The surface in play is a patch of helices and adjoining loops on a bacterial anti-sigma factor antagonist, and the binder that covers it is a 91-residue helical minibinder. Every structure and outcome here is computed rather than measured, with each effect judged from a modelled interface.

Target sequence: MAGVEISIKMDGQIGIIAVAGSVDAHTVGDFDKKLKEVLAKTKSIIIDVAALEYIATAGLGALMASFNEVKKGGGNIILAGMSDKVKKVFDTMGFSKVFKIVGSVPEAKSAL

Starting binder: NNEEEEAVQEIQALIDAYFAYGYELYRLVKEEPNDEEKEKLKRAVIRALKKAKEEVERKIEELIKDEEEREELKERLDFVYREFIELLLEQ

Here is the predicted structure of the unmutated complex.
């Protein structure tokens, strides 16, 4: 079963979450927990999805829930390094108009 | 035009909120350790998801004048609903 590896790095007030592997019903709990941990520290969040291979509905829901909370607090979540495969999922759901999606973490830092 | 684009953006925001709502309700069911309470919660959550879906559908009908755009947004909303129902039934 494919899993997920999640790492967190703080760069000043910016929380950077690197997600590798797959976010689905089996792994969404781990993903959501890490999102909540960063959200407790900052509202300026970058999710580095360069190694994200797959994201299912549960993962998209968890992401959207955290996004709504961040926006209520006046912050943002920027997605960096998204693959074409994952981008097509985001396009289909209309999320490309919701999230700022950029090519790299350095670019995301400049956009915050 | 700007008015139609603004209406579509408003509906997309409602669909986004519905997606987040569905996840939070699904999480409540998933995290409930008591089997009997979990089954009661599942039924309540399914009813809540259906009611909320109907509310968003009413807004789509109210705000979106183009028939093709209405159907596209309804299909997107319905997809989210069906996905969360499937996840809930697996609990």
């Amino acid at each position: 079963m494919a899993g997920v590896e999640i790492s967190i790095k703080m760069d000043g007030q910016i929380g950077i979450i690197a997600v590798a592997g797959s976010v689905d019903a089996h792994t969404v709990g781990d993903f959501d927990k890490k999102l909540k941990e960063v959200l407790a520290k900052t509202k300026s969040i970058i999710i580095d999805v360069a190694a994200l291979e797959y994201i299912a509905t549960a993962g998209l829901g968890a992401l959207m829930a955290s996004f709504n909370e961040v926006k209520k607090g006046g912050g943002n979540i920027i997605l960096a390094g998204m693959s074409d495969k994952v981008k097509k999922v985001f396009d289909t759901m209309g999320f490309s108009k919701v999230f700022k999606i950029v090519g790299s973490v350095p670019e995301a830092k400049s956009a915050l | 035009n700007n008015e139609e684009e603004e209406a579509v953006q408003e509906i997309q925001a409602l669909i986004d909120a519905y997606f987040a709502y569905g996840y939070e309700l699904y999480r409540l069911v998933k995290e409930e350790p008591n089997d009997e309470e979990k089954e009661k919660l599942k039924r309540a959550v399914i009813r809540a998801l259906k009611k909320a879906k109907e509310e968003v559908e009413r807004k789509i009908e109210e705000l979106i004048k183009d028939e093709e755009e209405r159907e596209e947004l309804k299909e997107r909303l319905d997809f989210v609903y069906r996905e969360f129902i499937e996840l809930l039934l697996e609990q």

Replacements are always in the binder. Each variant is compared with the reference, the best design so far. The first reference is the starting binder, which has no reliable predicted placement on the target.

## Variant 1: position 19

Problem: What does Phe19Ile do in the first helix?

Solution: It is expected to enhance affinity and becomes the reference. The binder now takes a defined position, with Ile19 against target Phe95. A branched hydrocarbon plausibly suits that aromatic neighbour, though this contact does not explain why phenylalanine fares worse.

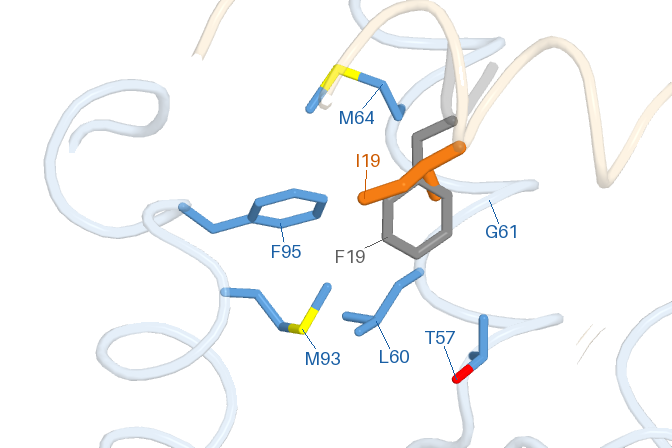
Phe19Ile, with the old side chain gray and the new one orange, near target Leu60, Met64, Met93 and Phe95 in blue. The close-ups each come from a single predicted structure, whose polar contacts are dashed; some don't hold up in repeat predictions, and the text doesn't count them.

## Variant 2: positions 27 and 76

Problem: What follows from Arg27Gln in the first helix and Arg76Pro in the third?

Solution: The pair is expected to reduce affinity and is dropped. In the reference, Arg27 grazes target Asp32, while Arg76 rests on target Met93 and hydrogen-bonds to the target's Thr92 backbone. The variant's placement is uncertain. Proline cannot donate that bond and may distort the helix, but its share is not isolated.

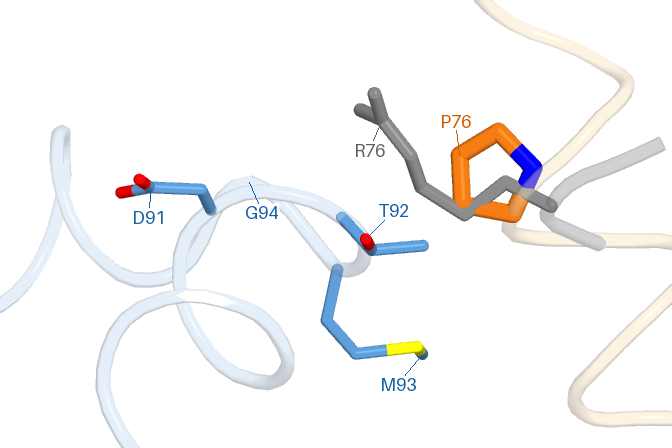
Arg76Pro beside target Asp91, Thr92, Met93 and Gly94.

## Variant 3: positions 76 and 79

Problem: How does the third helix take Arg76Gln with Phe79Gln?

Solution: A large reduction in affinity is expected, so the reference stays. Both original residues lie against target Met93, and with glutamines the binder has no dependable pose. Smaller polar side chains probably cover the methionine poorly, and Arg76's backbone bond may be missed too.

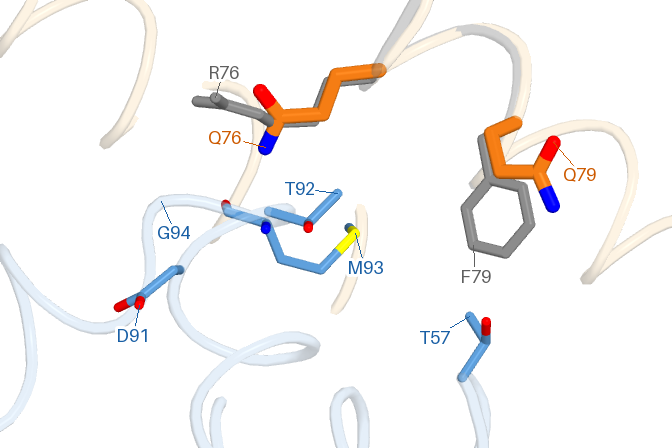
Arg76Gln and Phe79Gln, laid onto the earlier design's pose, near target Thr57, Thr92 and Met93.

## Variant 4: positions 16 and 17

Problem: What about Asp16Ala and Ala17Asn, neighbours in the first helix?

Solution: Together they are expected to enhance affinity, and both are kept. Ala16 retains the aspartate's contact with target Met64 and adds target Phe95. Position 17, previously without a steady partner, now hydrogen-bonds to target Asn68. Removing a charge from a nonpolar patch may help, as may the new bond. Elsewhere, binder Ile19 gains target Leu60 and binder Tyr23 gains target Ala58, while binder Gln12 loses its bond to the target's Met93 backbone.

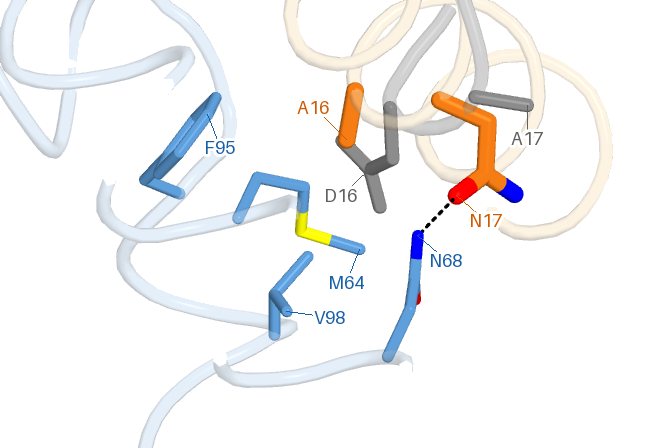
Asp16Ala and Ala17Asn with target Met64, Asn68, Phe95 and Val98.

## Variant 5: positions 24 and 27

Problem: Further along that helix, what do Glu24Trp and Arg27Asn bring?

Solution: They are expected to reduce affinity and are set aside. Glu24 brushes target Ala65 and Arg27 brushes target Asp32, whereas neither newcomer holds a contact. Binder Ala20 also loses target Ala65, and binder Lys30 its bond to the target's Ala25 backbone. These losses apparently outweigh new packing at target Thr92 and Gly94.

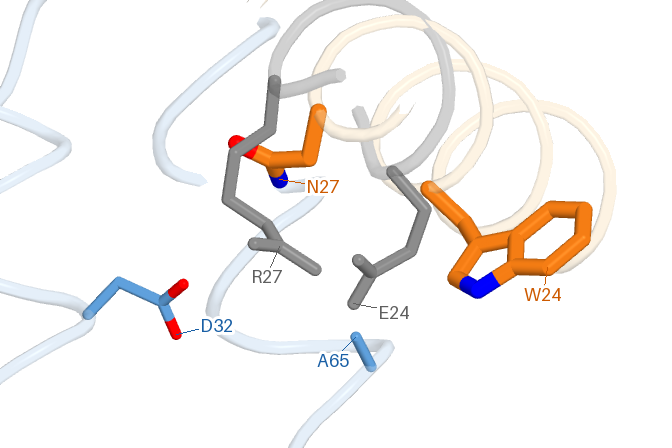
Glu24Trp and Arg27Asn with target Asp32 and Ala65.

## Variant 6: position 23

Problem: What happens with Tyr23Ser in the first helix?

Solution: It is expected to reduce affinity sharply, so tyrosine stays. Tyr23 lies across target Val28, Asp32, Ala58, Gly61 and Ala62, and hydrogen-bonds to that aspartate. Serine leaves the pose unresolved. It has a hydroxyl, but presumably lacks the reach and bulk.

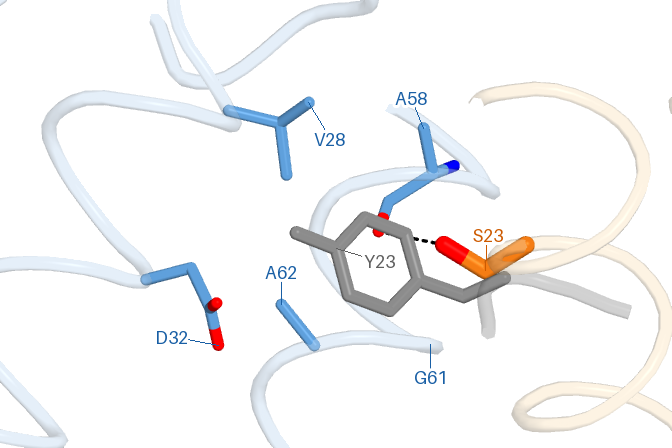
Tyr23Ser among target Val28, Asp32, Ala58, Gly61 and Ala62.

## Variant 7: position 23

Problem: How does the larger, nonpolar choice Tyr23Leu compare?

Solution: Greatly reduced affinity is expected, and the reference stands. Tyrosine's packing and its bond to target Asp32 give way to an uncertain placement. Leucine has neither a flat ring nor a hydroxyl, which suggests that hydrophobicity alone is insufficient.

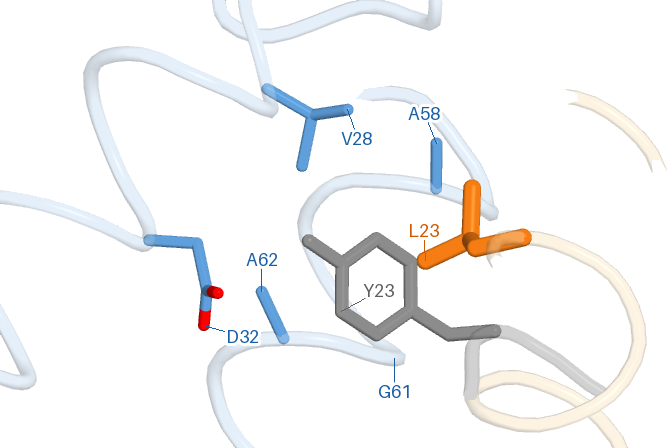
Tyr23Leu facing target Val28, Asp32, Gly61 and Ala62.

## Variant 8: positions 17 and 19

Problem: What comes of two aromatics in the first helix, Asn17Tyr and Ile19Phe?

Solution: Predicted affinity is about unchanged, and neither is adopted. Tyr17 merely skims target Asn68, where asparagine makes a hydrogen bond. Phe19 keeps target Leu60 and Phe95 and adds target Thr57, Gly61 and Met93, but binder Ala16 loses target Phe95 and binder Tyr23 loses target Ala58. Gains and losses may cancel. In this setting, phenylalanine appears to fit at 19 after all.

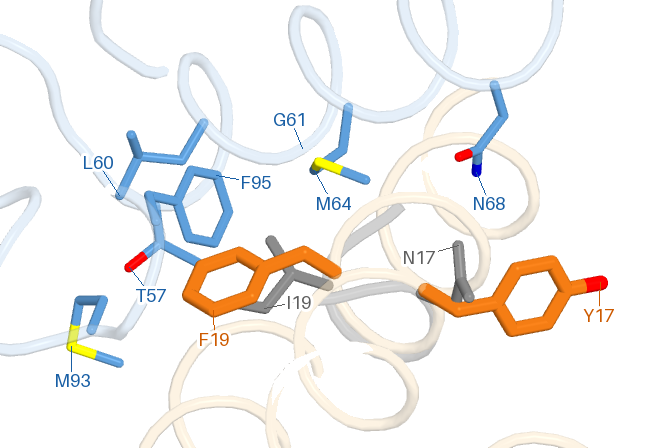
Asn17Tyr and Ile19Phe with target Leu60, Asn68, Met93 and Phe95.

## Variant 9: positions 26 and 84

Problem: Where do Tyr26Glu in the first helix and Phe84Met in the third lead?

Solution: They are expected to reduce affinity greatly and are discarded. Tyr26 lightly touches target Ala25 and Phe84 sits against target Thr57, while the variant cannot be placed reliably. Losing either ring, or adding a negative charge, could be responsible.

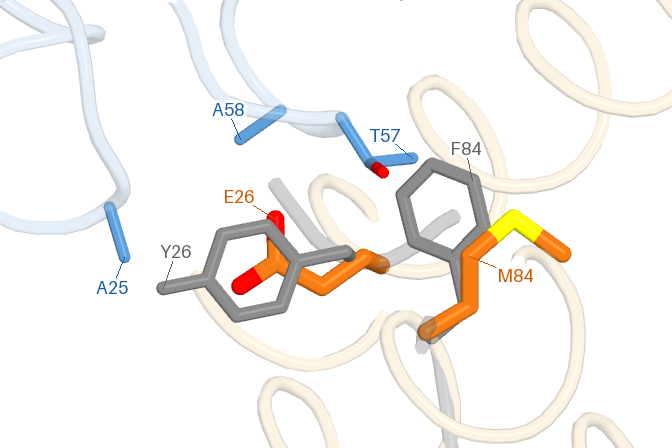
Tyr26Glu and Phe84Met near target Ala25, Thr57 and Ala58.

## Variant 10: positions 9 and 23

Problem: What if the first helix takes Gln9Arg and Tyr23Arg?

Solution: The expected reduction in affinity is large, so neither is kept. Gln9 has no stable contact in the reference, whereas Tyr23 has its broad footprint and its bond to target Asp32. No trustworthy pose remains. Arginine could in principle pair with aspartate, but the earlier single replacements suggest that losing tyrosine is the main cost.

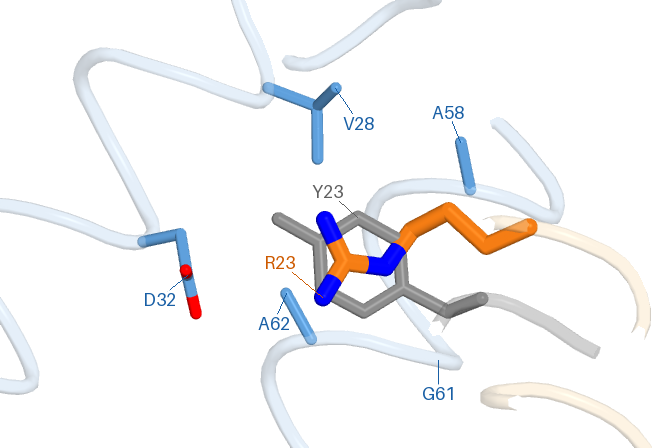
Tyr23Arg near target Val28, Asp32, Ala58 and Gly61.

## Variant 11: position 27

Problem: Does Arg27Lys, which preserves the charge at this first-helix site, matter?

Solution: It is expected to enhance affinity and joins the reference. Where arginine only grazes target Asp32, lysine forms a salt bridge. That pairing seems to outweigh the nearby like charge of target Lys36 and two losses: binder Lys30's bond to the target's Ala25 backbone, and binder Phe79's packing against target Met93.

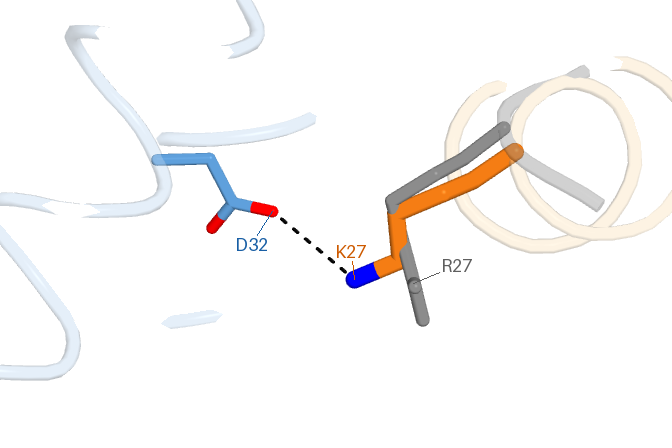
Arg27Lys beside target Asp32.

## Variant 12: positions 23 and 26

Problem: How do Tyr23Ala and Tyr26His fare, about a helical turn apart?

Solution: The pair is expected to reduce affinity steeply, leaving the reference in place. Tyr23 packs broadly and bonds to target Asp32, while Tyr26 just reaches target Ala25. Without them the pose is indeterminate. Cutting back Tyr23 is the likelier cause, though histidine may contribute.

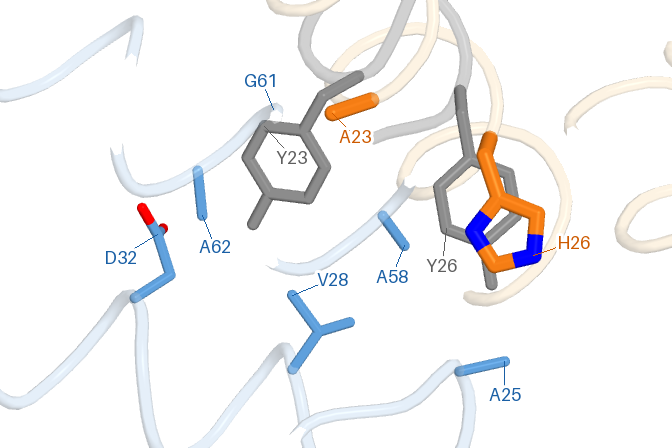
Tyr23Ala and Tyr26His with target Ala25, Val28, Asp32 and Gly61.

## Variant 13: positions 45 and 70

Problem: What is the effect of Val45Ala in the second helix with Arg70Lys in the third?

Solution: Enhanced affinity is expected, and both carry forward. Neither position steadily touches the target before or after, so the contacts do not explain the gain.

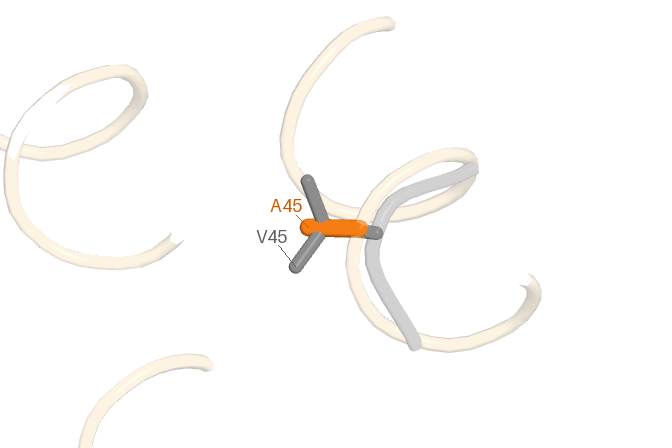
Val45Ala, with no target residue close enough to be drawn.

## Variant 14: position 23

Problem: What does an amide side chain offer in Tyr23Asn?

Solution: It is expected to reduce affinity severely and is not retained. Tyrosine here covers target Val28, Asp32, Gly61 and Ala62, while asparagine yields no settled pose. An amide can donate a hydrogen bond, but this one is probably too short to span the patch.

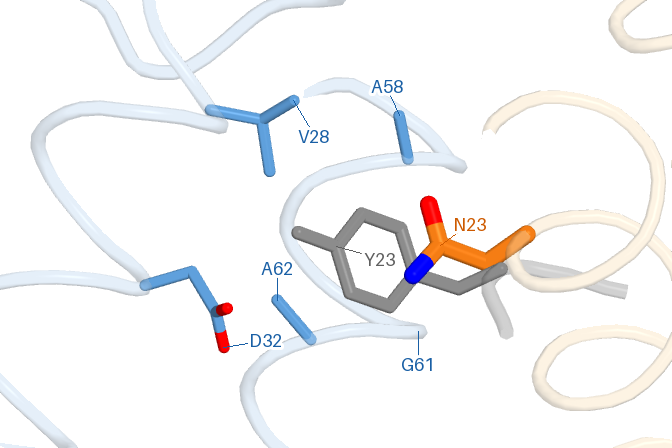
Tyr23Asn with target Val28, Asp32, Gly61 and Ala62.

## Variant 15: positions 12 and 21

Problem: How do Gln12Asn and Tyr21Leu play out in the first helix?

Solution: They are expected to enhance affinity, giving a new reference. Gln12 skims target Gly94 and Lys97, Asn12 skims only the glycine, and position 21 has no lasting contact either way. Binder Arg76, however, gains a hydrogen bond to the target's Met93 backbone. The benefit may be indirect and cannot be assigned to either replacement.

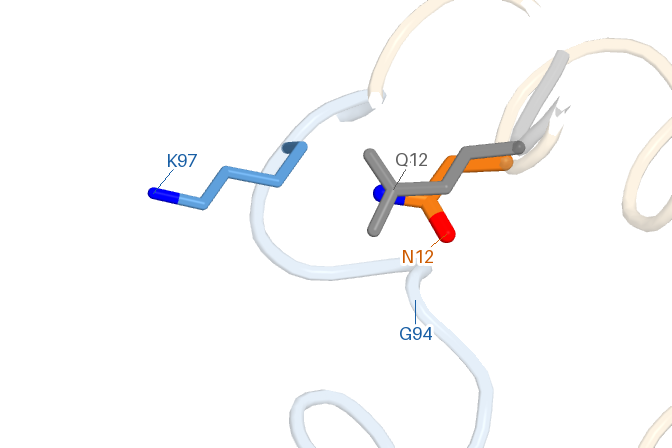
Gln12Asn near target Gly94 and Lys97.

## Variant 16: positions 26 and 91

Problem: What results from Tyr26Phe in the first helix and Gln91Glu at the binder's tail?

Solution: Affinity is expected to stay about level, so the reference holds. Phe26 keeps a faint contact with target Ala25 and adds one with target Val28, suggesting that this tyrosine's hydroxyl matters little. Neither residue at 91 engages the target consistently.

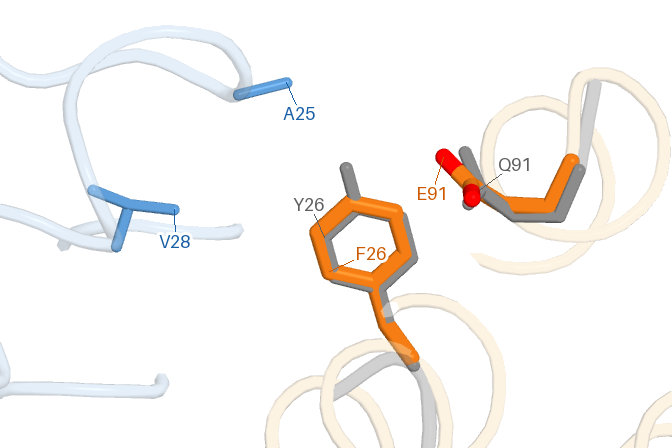
Tyr26Phe and Gln91Glu, with target Ala25 and Val28.

## What this target wants

The best design is variant 15, which carries Gln12Asn, Asp16Ala, Ala17Asn, Phe19Ile, Tyr21Leu, Arg27Lys, Val45Ala and Arg70Lys. Together these are expected to enhance affinity greatly over the start, and the interface is confidently predicted.

Final binder: NNEEEEAVQEINALIANYIALGYELYKLVKEEPNDEEKEKLKRAAIRALKKAKEEVERKIEELIKDEEEKEELKERLDFVYREFIELLLEQ

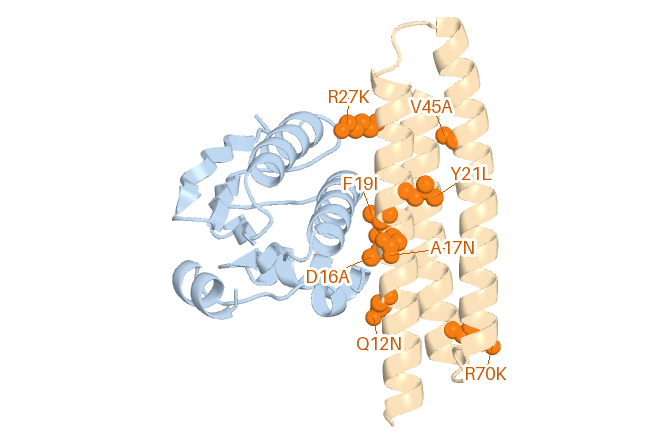
The whole final complex, with the target pale blue, the binder pale orange and side chains that differ from the start as orange spheres.

The predictions favor an interface led by the binder's first helix. Their clearest preference is tyrosine at 23, lying over target Val28, Gly61 and Ala62 and hydrogen-bonding to target Asp32, with lysine at 27 pairing with the same aspartate. Nonpolar residues at 16, 19 and 20 cover target Leu60, Met64, Ala65 and Phe95, and asparagine at 17 bonds to target Asn68.

On the third helix, the favored design keeps Arg76 at the backbone of target Thr92 and Met93, and Phe84 against target Thr57 and Ala58. The evidence for these, as for positions 16 and 17, comes only from paired replacements.

The predictions argue most firmly against replacing Tyr23. More tentatively, they disfavor aspartate at 16, neutral amides at 27, proline or glutamine at 76, and giving up the rings at 26, 79 and 84.